Side-chain replacements in a minibinder against a DUF1492 domain-containing protein

The target was a DUF1492 domain-containing protein.

Target sequence: MRPKDYLSQVRHIDNEIDSKIKLLEDLRARAMSIGSLEVKDKVQSSGGLDFSDWMDRYVDLQKEVTDKVDELIDLKQRIISQIDRMENPLYRLILVSRYLRDMRLGEIAARYNYNYGYIKNAHGNALLEFKEKNPEVFHD

Starting binder sequence: MRKYFYSSKHRKEGFEIAREFVRAARSLDESDKKELGEEFFEAFDEAMKNGSEESIEELKEAFEKLKRKLS

The predicted pose of the binder on its target:
């Protein structure tokens, strides 16, 4: 696994959480509609599930979201510790900004008054140091 | 982003209350399910986002309304 792929897990889990939250909103709306529908319309819109079955699914999905949020927090804390192993302070700033704050490299350059090409090159070198300082994470 | 505050202690209690609510709500007529369900799940969403003791107490109050309807 490349360092960029490992660090990008933060964004992927975060996007998964956002998608599940949208699904929660859909399930809640369906459960409330089932509760107000006549029998004939209920079967058509729910696929045969009653209101309580939809509410059970909502609670299950909410637990799944909460578990994923806990996973994200644990991953971020681990990544912070792994970045702290690095010696170069600019490389640490780039990785925190890019992967924990979800800033694009252009935004990092603008915010900290660096040339974009310099930050782009430094980002590549930061990933190399991250891999070097965290050998237990990366298998050759 | 979609920030949940994460007091896992209170959220675990909220899940337990929500499962009891769903089981008990099977006895309600459809109009009561919609009314009490909307109120309860609004409080549940807030409890999961917030995680505060106050939000859990509001959730308990919403469940007590269901219990009174069933008694």
């Amino acid at each position: 696994m490349r360092p960029k792929d490992y660090l990008s897990q933060v964004r992927h889990i975060d996007n998964e959480i956002d998608s599940k939250i949208k699904l929660l909103e859909d399930l809640r709306a369906r459960a409330m509609s089932i509760g107000s529908l006549e029998v004939k319309d209920k079967v058509q819109s729910s696929g045969g599930l009653d209101f309580s079955d939809w509410m059970d699914r909502y609670v299950d999905l909410q637990k799944e979201v909460t578990d994923k949020v806990d996973e994200l927090i644990d991953l971020k804390q681990r990544i912070i510790s792994q970045i702290d192993r690095m010696e170069n302070p600019l490389y640490r700033l780039i990785l925190v900004s890019r992967y924990l704050r979800d800033m694009r490299l252009g935004e990092i350059a603008a915010r900290y008054n660096y040339n974009y090409g310099y930050i782009k090159n430094a980002h590549g070198n930061a990933l190399l140091e991250f891999k070097e300082k965290n050998p237990e994470v990366f298998h050759d | 982003m979609r920030k949940y505050f994460y007091s896992s202690k209170h959220r675990k209690e909220g899940f337990e209350i929500a499962r009891e609510f769903v089981r008990a709500a099977r006895s309600l007529d459809e109009s009561d399910k919609k009314e009490l369900g909307e109120e309860f799940f609004e409080a549940f969403d807030e409890a999961m986002k917030n995680g505060s003791e106050e939000s859990i107490e509001e959730l308990k109050e919403a469940f007590e309304k269901l219990k009174r309807k069933l008694s």

All structures and outcomes described here were computed, and none was measured in an experiment.

The first variant, K34→I/E38→K, altered the binder's second helix, where K34 had grazed target S36 and E38 had rested on target M32. Predicted affinity rose, and this became the best design so far. Binder I34 packed against target I34 and F51, while K38 added a hydrogen bond to the backbone of target M32. A nonpolar side chain plausibly suited that hydrophobic patch, although neither replacement was tested alone.

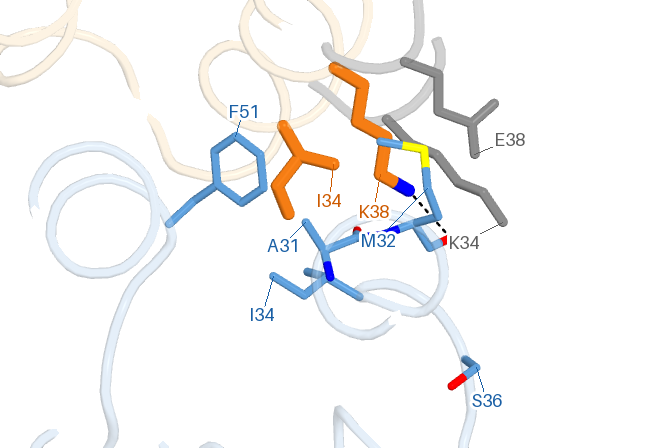
K34→I/E38→K near target M32, I34 and F51, with old side chains gray, new ones orange and target residues blue. In every panel, a dashed line is a polar contact in that particular model; the text counts only contacts that most of the models share.

Y4→R replaced a first-helix tyrosine that had no steady target contact in this design. Predicted affinity was essentially unchanged. The binder shifted and R4 reached target I73, but binder K33 lost its salt bridge to target D50, perhaps cancelling any gain.

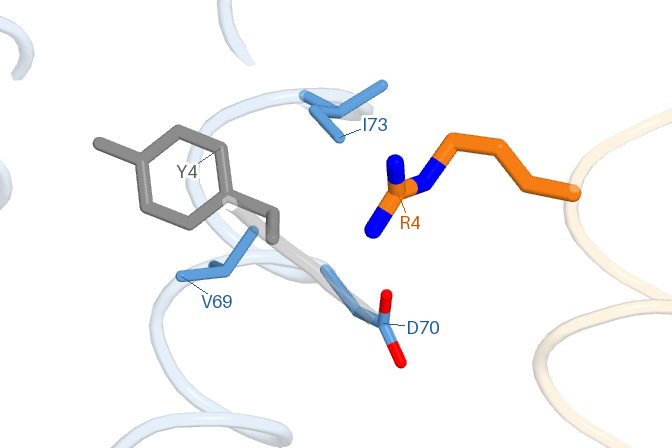
Y4→R near target D70 and I73, with the old binder laid onto the new pose.

K33→Y removed a second-helix lysine that paired with target D50, packed on F51 and hydrogen-bonded to S52. This was predicted to weaken binding greatly, and no reliable pose emerged. Since the previous variant had tolerated losing the salt bridge, the rigid ring's bulk or the loss of the other contacts probably mattered.

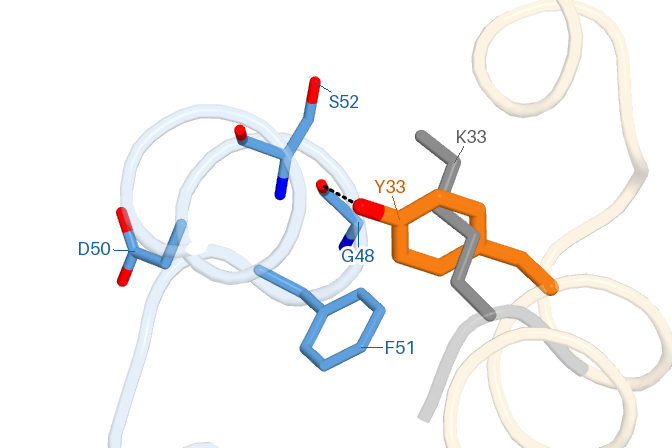
K33→Y beside target D50, F51 and S52.

K3→R/F5→M/F15→L/F21→D changed the first helix. K3 and F5 had no steady partners, whereas F15 lay against target Q62, K63 and T66, and F21 against target M55. The variant underperformed severely in silico and could not be placed with confidence. A carboxylate beside methionine was a likely liability, though its effect was not isolated.

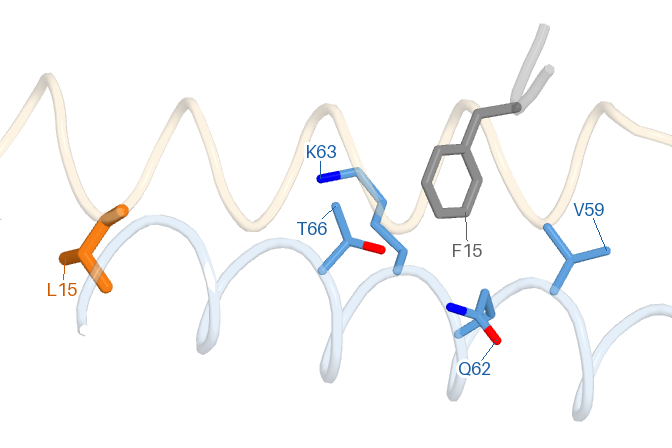
F15→L near target Q62, K63 and T66, with the variant laid onto the earlier design's pose.

In R11→Y/R19→T, two first-helix arginines were exchanged: R11 had touched target T66 and paired with D70, and R19 had touched target V59 and paired with D60. Predicted affinity held steady. Y11 still packed on T66, while T19 scarcely reached V59, suggesting that neither salt bridge was essential.

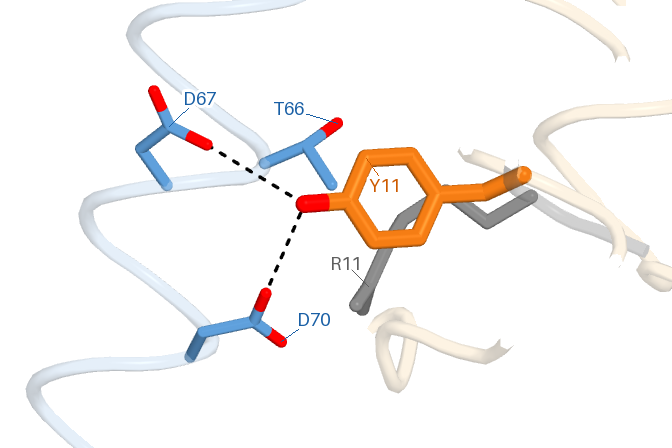
R11→Y beside target T66, D67 and D70.

K3→R was then tested alone, at a position without a lasting target contact. It made no appreciable difference to predicted affinity. The arginine also found no partner and preserved the charge, so it was unlikely to explain the earlier loss with four replacements.

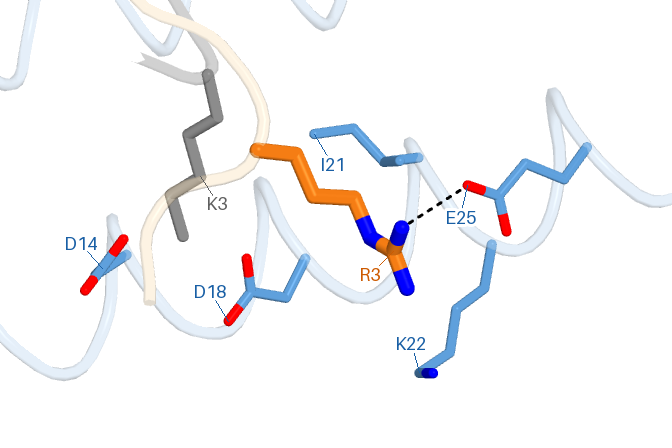
K3→R with target D18, I21 and E25.

F44→I replaced a second-helix ring that packed against target Y58 and Q62. Predicted affinity fell. Isoleucine retained Y58 but lost Q62, suggesting that the larger side chain was needed to span both.

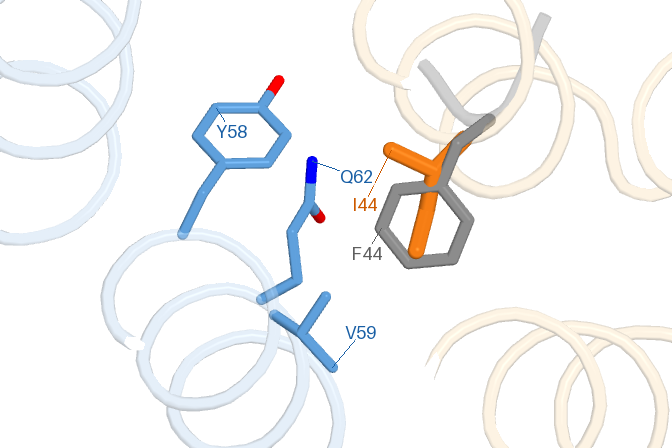
F44→I beside target Y58, V59 and Q62.

V22→R/R26→H/I34→L/E42→L involved the first two helices. V22 had packed on target M55 and D56, R26 had touched target S52 and paired with D56, I34 had met target I34 and F51, and E42 had brushed target R28. The combination was predicted to destabilize the complex greatly and gave no dependable pose. A long, charged arginine may have fitted poorly in valine's place, but the other replacements could have contributed.

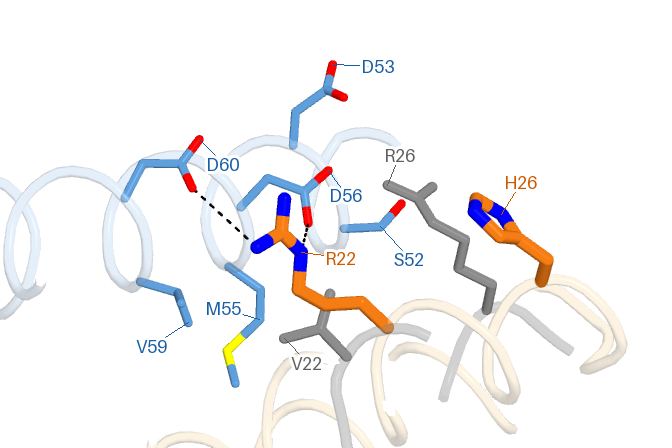
V22→R/R26→H near target S52, M55 and D56.

F15→K/V22→I altered the first-helix residues facing target Q62, K63 and T66, and target M55 and D56, respectively. Predicted affinity was much lower. In a shifted pose, K15 retained only T66, with a new hydrogen bond, I22 additionally reached target V59, and binder R19 lost its contacts. Placing a positive charge near target K63 while removing the ring may have been costly.

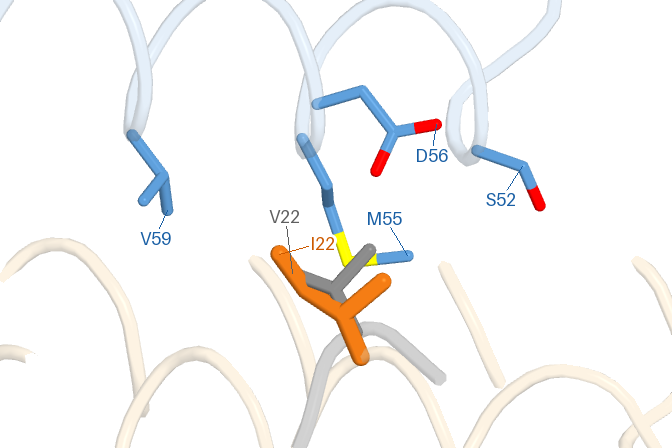
V22→I near target M55, D56 and V59.

V22→I recurred in F5→L/V22→I/R26→K/D45→S. F5 had no steady contact, V22 and R26 faced the target's S52 to D56 stretch, and second-helix D45 paired with target R28 and hydrogen-bonded to Y58. Predicted affinity stayed about level. I22 kept valine's contacts, pointing toward K15 as the previous variant's main problem. K26 and S45 formed no salt bridges, but S45 preserved the bond to Y58, and binder E42 paired with target R28, possibly compensating.

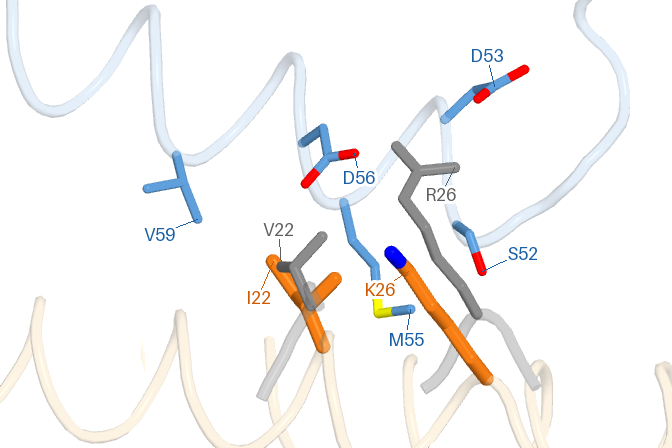
V22→I/R26→K near target S52, M55 and D56.

In R11→V/E30→W/F41→Y/F44→V, R11 had contacted target T66 and D70, and E30 had bonded to the backbone of target F51 near the like-charged D50. In the second helix, F41 had packed on target W54, M55, Y58 and V59, and F44 on Y58 and Q62. Predicted affinity dropped sharply, leaving the pose uncertain. Shrinking F44 had already been unfavorable, and a hydroxyl at 41 may have further disturbed this hydrophobic cluster.

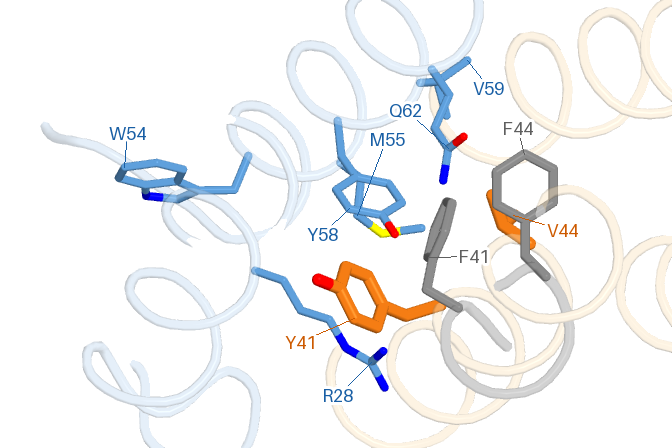
F41→Y/F44→V near target W54, M55, Y58 and Q62.

R26→Y/K38→W substituted aromatic rings for the binder's arginine at target S52 and D56 and its lysine at target M32. The variant performed comparably in silico. Y26 hydrogen-bonded to D56, and W38 spread across target R28, A31 and M32. Both sites appeared to accommodate rings without net benefit.

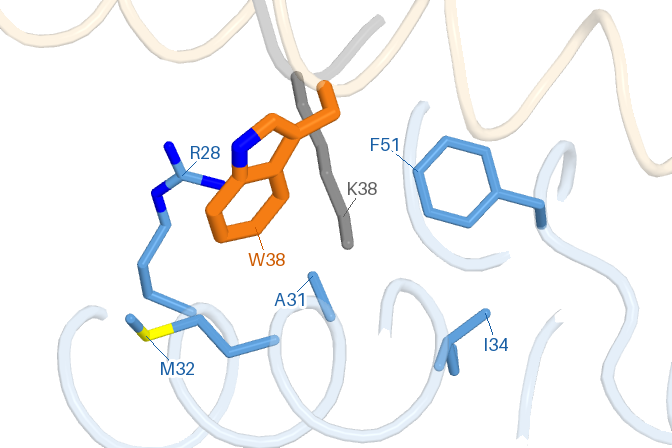
K38→W beside target R28, A31 and M32.

F15→K/I34→R placed positive charges where the binder had packed on target Q62, K63 and T66 and on target I34 and F51. Binding was predicted to weaken drastically, and no trustworthy pose was obtained. This agreed with the earlier K15 variant, although arginine probably also suited the nonpolar patch poorly.

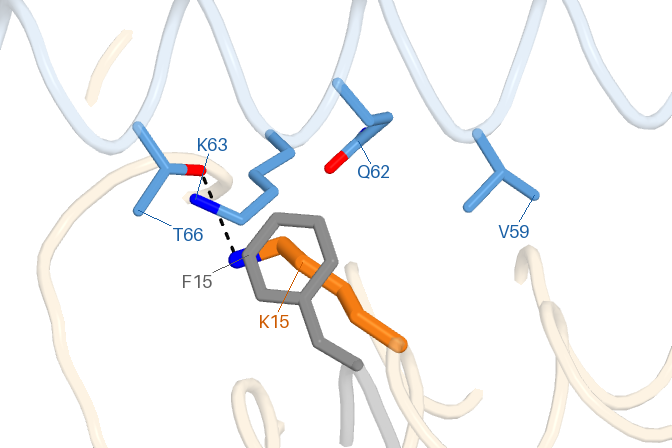
F15→K near target Q62, K63 and T66.

K3→R/A18→K/R26→K/I34→V changed the unengaged K3, first-helix A18, which lightly touched target V59, R26 at target S52 and D56, and I34 at target I34 and F51. Predicted affinity was far lower, with no well-defined pose. Because R3 and K26 had been tolerated before, crowding by K18 or reduced packing by V34 seemed the likelier cause.

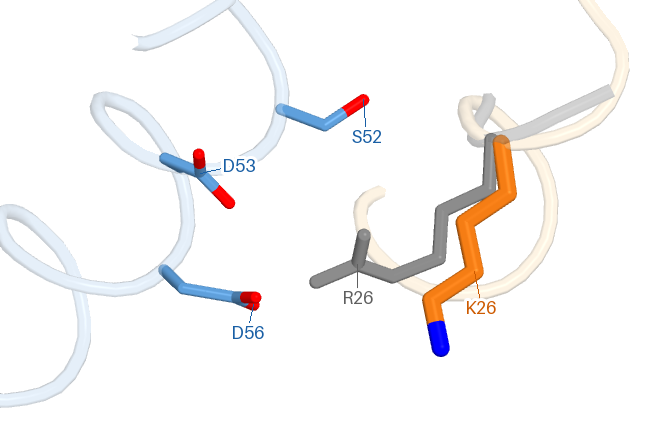
R26→K near target S52, D53 and D56, with the variant laid onto the earlier design's pose.

F15→I exchanged only the first-helix ring lying on target Q62, K63 and T66. It was predicted to strengthen binding and became the best design so far. I15 kept K63 and T66, while binder R11 gained hydrogen bonds to target Q62 and T66, and binder S8 gained one to target D70. The smaller, still nonpolar side chain may have let the helix settle more favorably, despite lost contacts at binder R26 and K38.

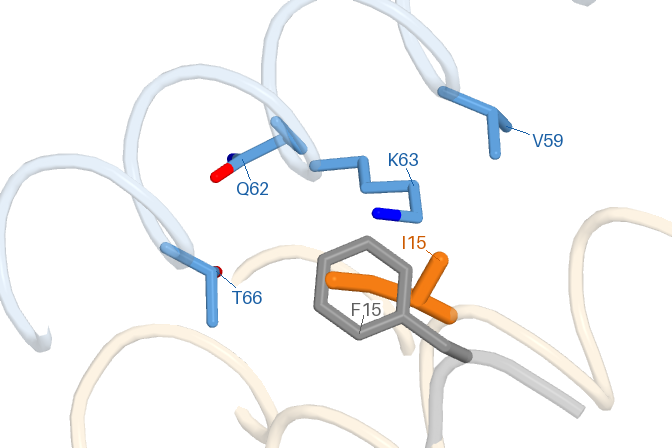
F15→I near target Q62, K63 and T66.

Y4→R/R11→K/K12→Y/F41→L was built on that design. There, Y4 touched target I21, R11 bonded to target Q62 and T66, K12 touched target T66 and paired with D70, and F41 covered target W54, M55, Y58 and V59. Predicted affinity was higher, making this the best design so far. R4 formed salt bridges with target D70 and D74 and packed on I73. Y12 hydrogen-bonded to target D67 and D70, whereas K11 only skimmed T66. L41 packed on target R28, W54 and Y58, and binder F40 met target M55. Better pairing with the aspartates plausibly helped, but Y4→R had been neutral alone, so no single replacement could be credited.

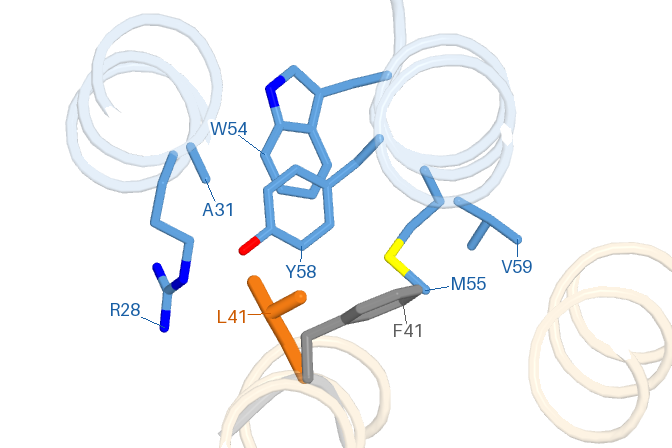
F41→L near target R28, W54 and Y58.

In Y12→N/V22→I/M48→L/L59→V, Y12 had engaged target T66, D67 and D70, V22 target S52 and M55, and second-helix M48 target Q62. Third-helix L59 had no steady target contact. The variant underperformed the best design so far in silico. The pose shifted, and although L48 retained Q62 and I22 packed on M55, D56 and V59, N12 hardly reached T66 and binder S8 lost its bond to D70. Asparagine was probably too short to maintain tyrosine's hydrogen bonds, though other replacements may have contributed.

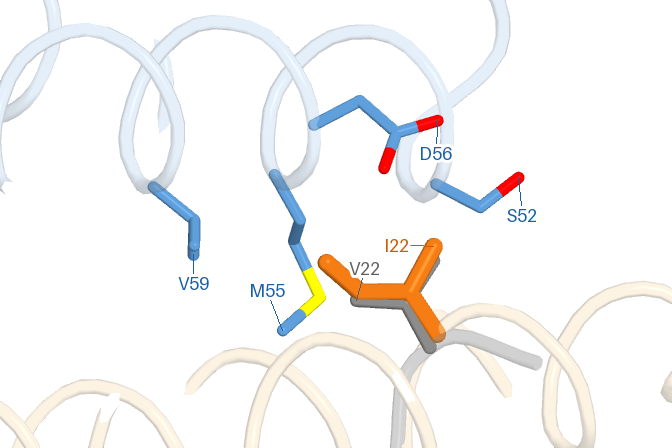
V22→I near target S52, M55, D56 and V59.

The best design overall therefore carried Y4→R/R11→K/K12→Y/F15→I/K34→I/E38→K/F41→L. Its predicted affinity was far higher than that of the starting binder, and its interface was modelled with confidence.

Final binder sequence: MRKRFYSSKHKYEGIEIAREFVRAARSLDESDKIELGKEFLEAFDEAMKNGSEESIEELKEAFEKLKRKLS

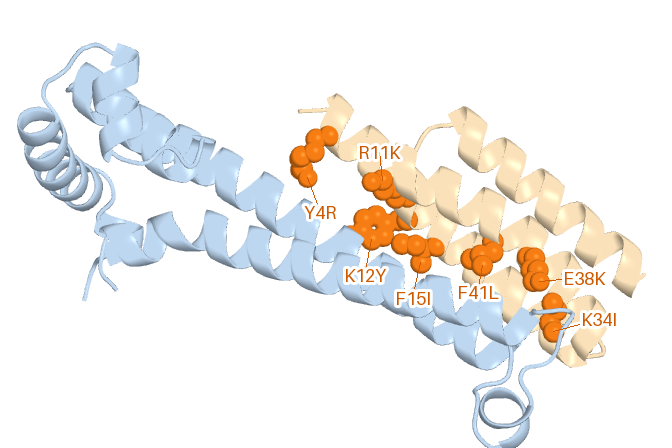
The final complex, with the target pale blue, the binder pale orange and side chains differing from the start as orange spheres.

Taken together, the predictions favored a nonpolar center on the target's W54, M55, Y58 and V59, covered by binder A18, F21, V22, F40, L41 and F44, with phenylalanine preferred to isoleucine at 44. They also favored isoleucine at binder position 15, against target K63, and a design with isoleucine at 34, against target F51. Around this center, the best design met the target's D67, D70 and D74 with the charged or hydrogen-bonding groups of R4, S8 and Y12, and kept K33 at target S52. Binder positions 3, 11, 19, 26, 38 and 45 tolerated some change. The predictions argued against tyrosine at 33 and, less directly because these came only in combinations, against a short side chain at 12 or charges at 15, 18, 21, 22 and 34.